Biochemist: The target is a DUF1858 domain-containing protein from Eubacteriales: MKRIDFKRNLKDLVEEYPEIVGIMQRLGFTEIVKPGMLNTVGRVMTIPKGAMLRGFDIEKIKNEFIKNGFEIIE

The starting nanobody, numbered sequentially along its chain, is: QVQLVETGGGLVQAGGSLRLSCATSGFTFKYYLRGWYRQAPGKERELVASILNDGTTDYADSVKGRFTISRDNAKNTISLEMNSLKPDDTAVYYCNIIDLTRFKPVNWGQGTQVTVSS

A model of the two together, with the target as the first chain:
Amino acid sequence: MKRIDFKRNLKDLVEEYPEIVGIMQRLGFTEIVKPGMLNTVGRVMTIPKGAMLRGFDIEKIKNEFIKNGFEIIE
Amino acid sequence: QVQLVETGGGLVQAGGSLRLSCATSGFTFKYYLRGWYRQAPGKERELVASILNDGTTDYADSVKGRFTISRDNAKNTISLEMNSLKPDDTAVYYCNIIDLTRFKPVNWGQGTQVTVSS
């Protein structure tokens, strides 16, 4: 089971699990996963912070990662 | 219209220090990332340090422990304290703001030249 730590910044998570780009895009995080934004904003952004800023349901996000084979660390 | 004015650059010997300042005006972004970038001749512009609305900071590996980003929200400024400067730090330094609703940086200013002599 793949473990994803929601306390880590988004750039580090994408480097470890490149496949999460597609998951993030399906959840509506289309701009931040582009290389230019990932290398800047992604270094200080986390999935929970991004959800809060966008008004996204964090539980829906967690469920999508679980469905894709991740165990979530908070 | 967002205005960015970088100041504080100059010529300094290796091992020296400089403090850059960035005055900003004309923006009303609710969520934004402010940062310092640099561009050396023949290289791409790179992020050096950034600070999020909540105070979270990040630094490029090449400057960690030597550079400190700070903010003064009352004056709408950010600063970059640069210590232990190396010739490789020679570049034009720019500040910028990224609107976190649109994920686009504002237009770049002219920057401030930092030259570190050996």

Structural biologist: Every structure and binding outcome here is a prediction from modelled complexes, not a measurement.

Biochemist: The nanobody's F103, in CDR3, rests against target E31, I32 and M37. What happens to binding with F103L?

Structural biologist: Predicted binding stays put. Leucine keeps those contacts and adds target V41, so the aromatic ring seems dispensable. The starting design remains our reference, the best so far.

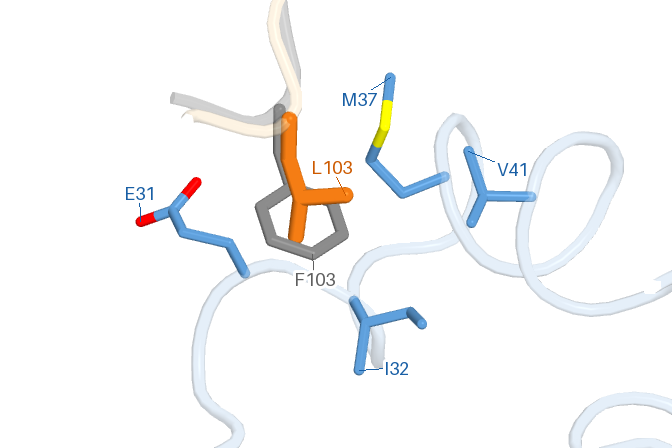
F103L beside target E31, I32, M37 and V41, with the old side chain gray, the new one orange and target residues blue. Each close-up shows one of several predicted models, with close polar atoms joined by dashes; the description keeps to bonds found in a majority of the models.

Biochemist: Take F103M at that position, together with Y59D in CDR2, where the tyrosine's backbone hydrogen-bonds to target R43. Does this candidate outperform the reference?

Structural biologist: Yes, it is predicted to, and it becomes the reference. M103 keeps phenylalanine's partners and adds target V41, while D59 preserves the backbone bond. Negative charge near the arginine may help, but this pairing can't tell us which mutation matters.

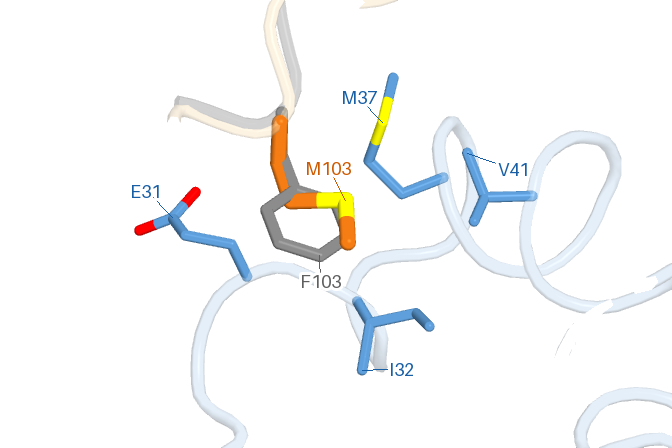
F103M with target E31, I32, M37 and V41.

Biochemist: In CDR2, L52 lies against target K49, and in CDR3, P105 only grazes target M37. Is L52M with P105R deleterious?

Structural biologist: No, it is predicted to be advantageous, so both carry forward. The nanobody's M52 touches target M45 as well as K49, and R105 just brushes target M37 and T40. Flexible methionine may fit the surface better, though either mutation could be responsible.

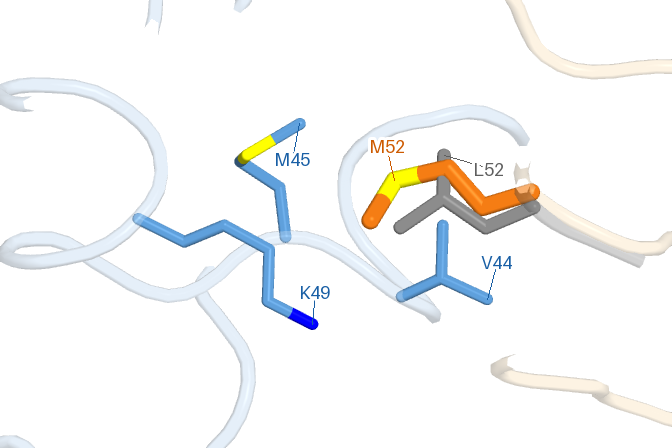
L52M with target V44, M45 and K49.

Biochemist: L33, in CDR1, sits on the target's helical V41 and V44, and K104, in CDR3, skims target M37. True or false: L33I with K104A costs binding.

Structural biologist: True, the predicted loss is large. I33 hardly reaches either valine, although the nanobody's D58 picks up target V44. A104 stays as marginal as the lysine. I suspect isoleucine's branching near the backbone spoils the fit, but K104A could contribute.

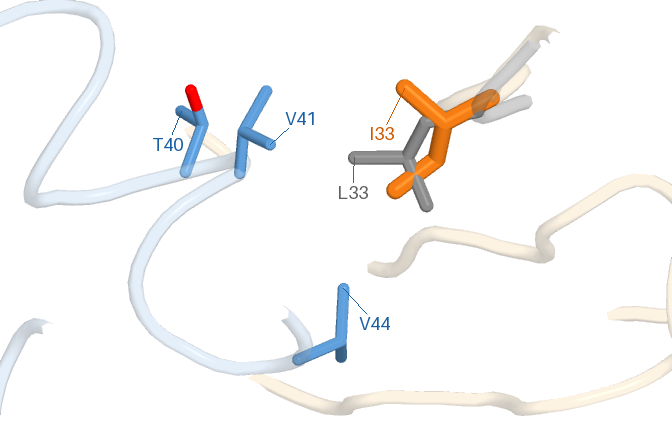
L33I with target T40, V41 and V44.

Biochemist: In the reference, M103 contacts target E31, I32 and V41. What does reverting it with M103F do?

Structural biologist: Modelled binding holds steady, and methionine stays. Phenylalanine trades target V41 for M37. This spot apparently accepts several hydrophobic shapes, which hints that the earlier paired gain owes more to Y59D.

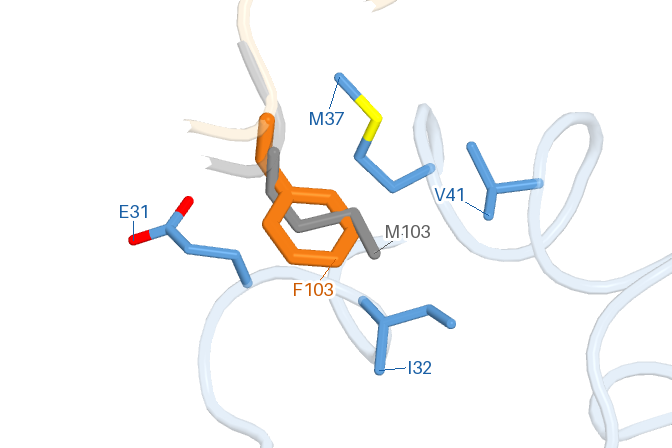
M103F with target E31, I32, M37 and V41.

Biochemist: Y31, in CDR1, leans on target L53, and I98, in CDR3, on target M37 and V41. Does Y31F with I98N beat the reference?

Structural biologist: No, it underperforms badly in the prediction. F31 still meets target L53, but N98 keeps only V41. New contacts, from the nanobody's L47 to target R43 and from its D58 to target V44, don't compensate. A polar amide on a greasy patch is a plausible culprit, though losing the tyrosine hydroxyl may also matter.

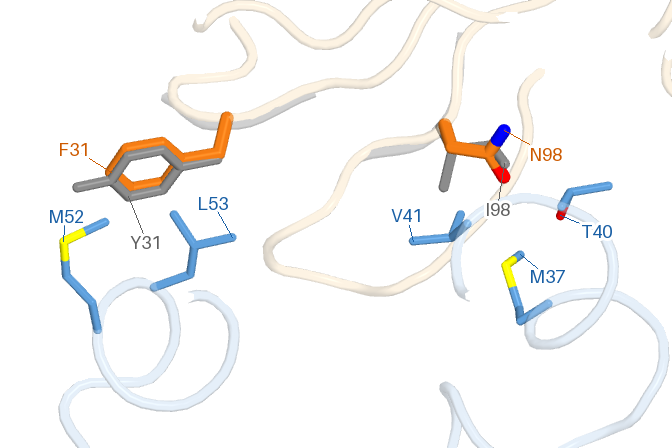
I98N and Y31F with target M37, T40, V41, M52 and L53.

Biochemist: L100, in CDR3, touches target V41 and L53. Is L100M harmful?

Structural biologist: No, it is predicted to be neutral, and leucine stays. Methionine holds target V41 and lets go of L53, so a similarly sized nonpolar side chain seems sufficient.

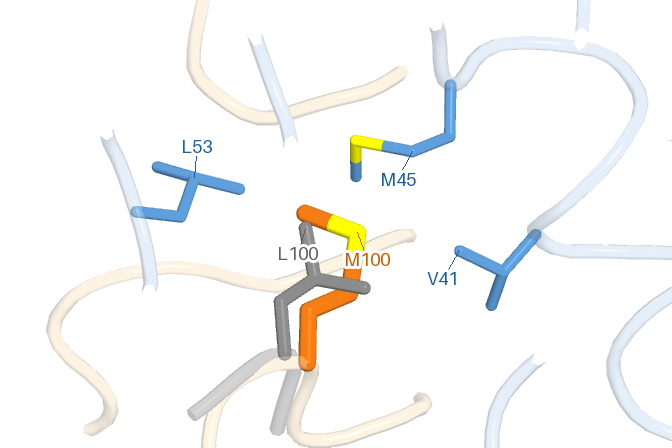
L100M with target V41, M45 and L53.

Biochemist: Now L100D at that same position, plus T57R in CDR2, where threonine makes glancing contact with target V44. True or false: the pair loses binding.

Structural biologist: True, predicted binding falls sharply. The candidate has no reliable docked arrangement, so I can't describe new contacts. Burying a carboxylate against valine and leucine would be costly, but the bulky arginine might interfere too.

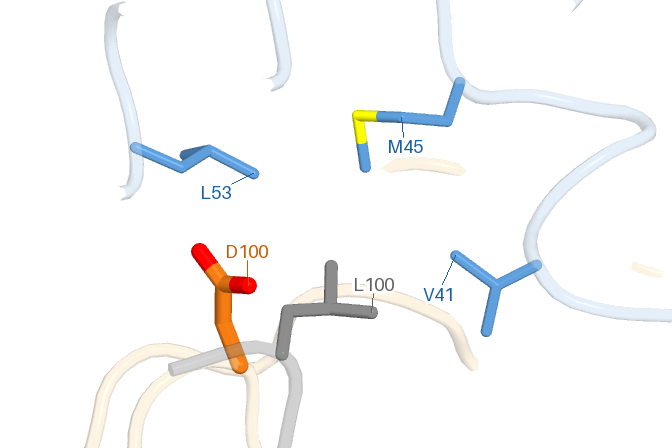
L100D, with the candidate laid onto the earlier design's pose, beside target V41, M45 and L53.

Biochemist: N53, in CDR2, has no consistent contact with the target. What happens if we introduce N53D?

Structural biologist: Predicted binding increases, making this the new reference. D53 forms a salt bridge with target K49, joining the nanobody's D54. Elsewhere, L33 exchanges target V44 for T40, the nanobody's M52 gains target V44, and L100 gains target M45. Aspartate is nearly the same shape as asparagine, so the added charge is the likely cause.

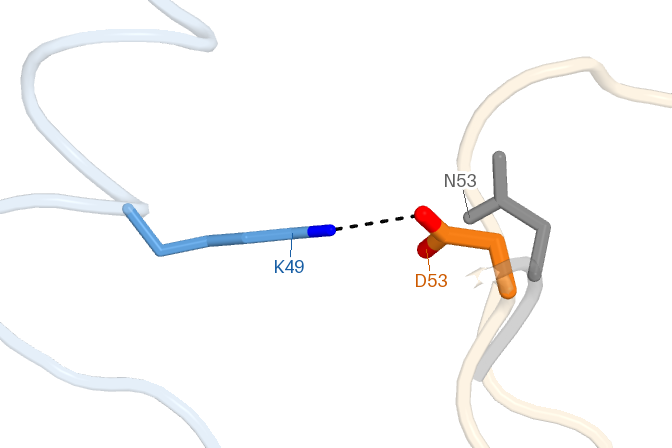
N53D with target K49.

Biochemist: T56, also in CDR2, rests on target V44. Does T56F do better than the reference?

Structural biologist: No, it is expected to underperform. Phenylalanine still touches V44, but D53 loses its bridge to target K49, and L33 loses target T40. The large ring may nudge the neighbouring residues out of position.

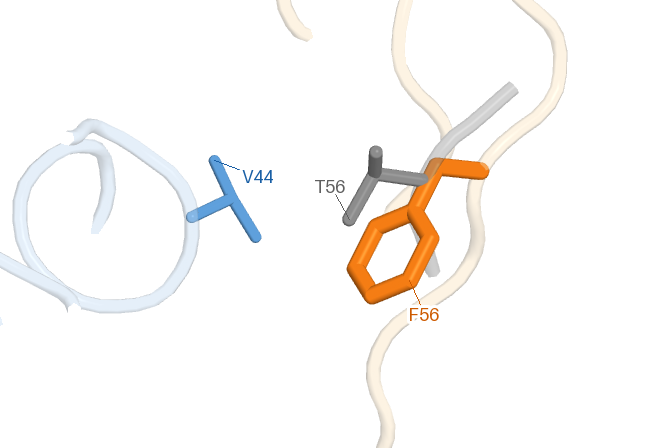
T56F with target V44.

Biochemist: L33 now lies against target T40 and V41, and D54, in CDR2, pairs with target K49. Is L33A with D54P deleterious?

Structural biologist: Yes, severely so in the model. Neither new residue keeps a stable contact. D53's salt bridge also goes, and Y31 loses a contact it has with target M52, while the nanobody's Y37 picks up target T40. Alanine probably leaves a gap, and proline removes a charge and constrains the loop. I can't apportion the damage.

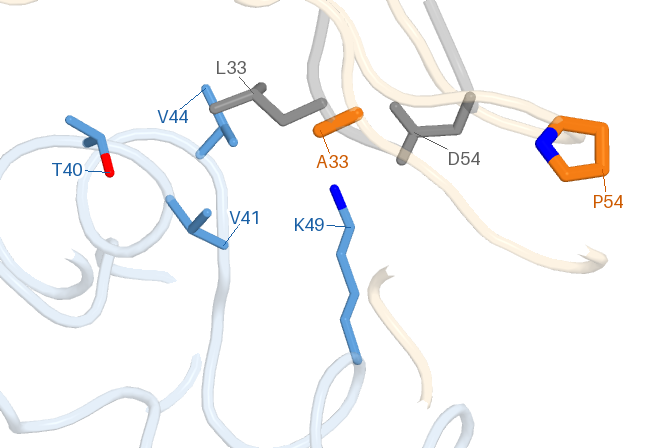
L33A and D54P with target T40, V41, V44 and K49.

Biochemist: Back to I98, which spans target M37 and V41. True or false: I98M gives up some binding.

Structural biologist: True, the prediction is weaker. Methionine retains only M37, while L33 loses target T40 and M103 loses target V41. Being hydrophobic is apparently not enough here; isoleucine's compact, branched shape may support the surrounding contacts.

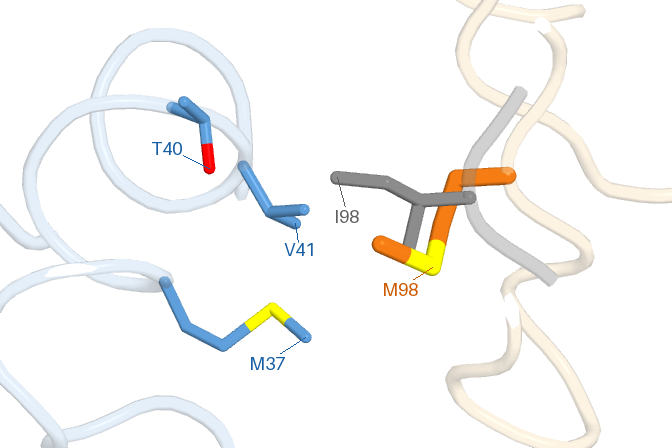
I98M with target M37, T40 and V41.

Biochemist: D59 hydrogen-bonds to target R43 through its backbone. What does D59E do to binding?

Structural biologist: Computed binding stays put, and we keep aspartate. Glutamate has the same charge and makes the same backbone bond, which presumably explains why its extra length matters little.

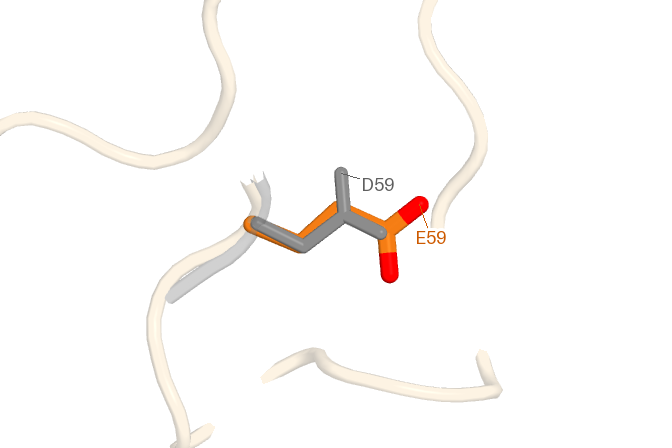
D59E, with no target residue close enough to be drawn.

Biochemist: The nanobody's M52 lies along target V44 and K49. Does M52Q outperform the reference?

Structural biologist: No, it is predicted to fall short. Glutamine keeps V44 and hydrogen-bonds to K49, but both D53 and D54 lose their salt bridges to that lysine. L33 also shifts from target T40 to V44. A nonpolar neighbour may steady the lysine's hydrocarbon stem, whereas an amide may compete for its charged tip.

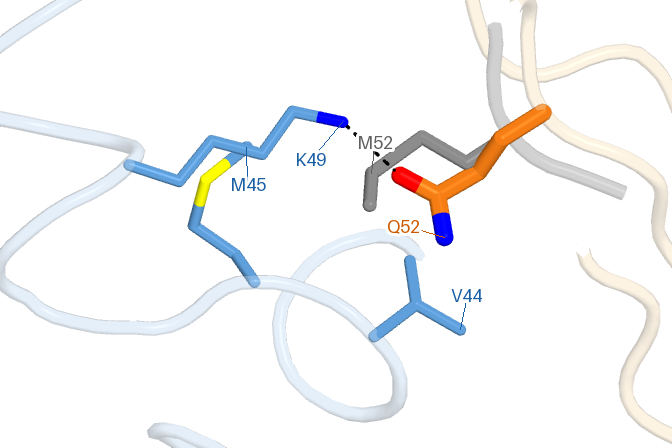
M52Q with target V44, M45 and K49.

Biochemist: D53 is salt-bridged to target K49. Is D53Q detrimental?

Structural biologist: Yes, predicted binding drops. Glutamine finds no lasting partner, the nanobody's M52 loses target K49, and Y31 loses target M52. Both neutral amides, asparagine and glutamine, trail aspartate here, which strengthens the case for charge.

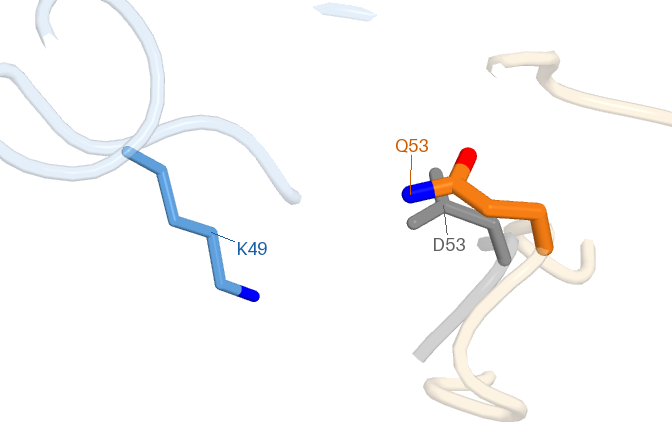
D53Q with target K49.

Biochemist: Consider L33I with I98L. L33 touches target T40 and V41, and I98 touches target M37 and V41. True or false: swapping these isomers costs binding.

Structural biologist: True, and the computed cost is large. I33 contacts target V41 and V44, while L98 scarcely reaches V41. L100 and M103 both lose that valine, though L100 gains target L53, and D54's bridge to target K49 breaks. Composition is unchanged, so branching geometry probably matters, at one position or both.

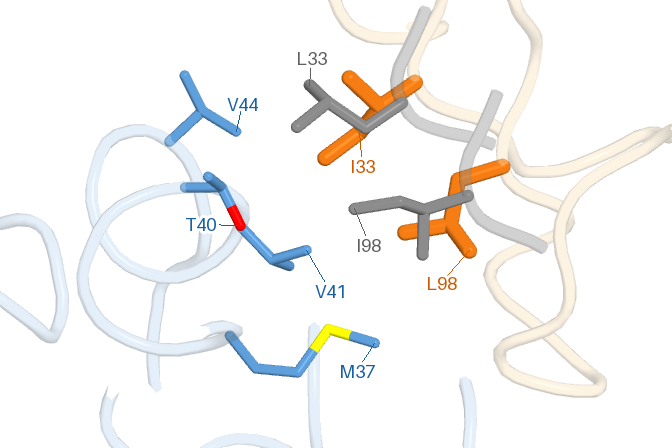
L33I and I98L with target M37, T40, V41 and V44.

Biochemist: Y31 covers the target's helical M52 and L53. What happens with Y31V?

Structural biologist: Predicted binding decreases greatly. Valine reaches only L53. The nanobody's M52 and D53 both lose target K49, and L33 slips from target T40 to V44. Tyrosine's long aromatic side chain may brace this edge of the interface.

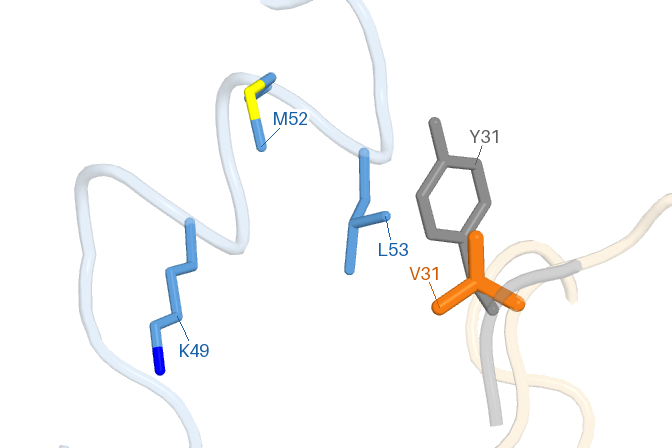
Y31V with target K49, M52 and L53.

Biochemist: Which design comes out best overall?

Structural biologist: The one carrying L52M, N53D, Y59D, F103M and P105R. It is predicted to bind far better than the starting nanobody, with a confidently modelled interface. Its sequence is: QVQLVETGGGLVQAGGSLRLSCATSGFTFKYYLRGWYRQAPGKERELVASIMDDGTTDDADSVKGRFTISRDNAKNTISLEMNSLKPDDTAVYYCNIIDLTRMKRVNWGQGTQVTVSS

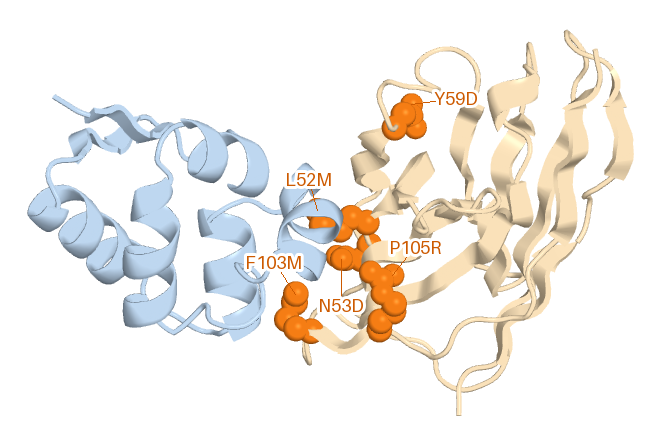
The whole final complex, with the target pale blue, the nanobody pale orange and side chains that differ from the start as orange spheres.

Biochemist: So what does this target want from a binder?

Structural biologist: The predictions favor closely fitted hydrophobic side chains on the target's helical patch of M37, T40, V41 and V44. That means isoleucine at nanobody position 98 and probably leucine at 33, although 33 is never mutated alone. Position 100 takes leucine or methionine, and 103 takes leucine, methionine or phenylalanine. Tyrosine at 31 covers target M52 and L53, and framework L47 rests on target T40.

They also favor acidic residues facing the target's positive charges. The nanobody's D53 and D54 pair with target K49, with methionine at 52 alongside. Its D58 pairs with target R43, and either aspartate or glutamate serves at 59.

They argue against shrinking 31 to valine, putting a bulky ring at 56, or using glutamine at 52 or 53. Less certainly, since the evidence comes from paired mutations, they argue against polar residues at 98 or 100 and proline at 54. Even conservative swaps at 33 and 98 look risky, because the modelled fit there seems to depend on shape as well as hydrophobicity.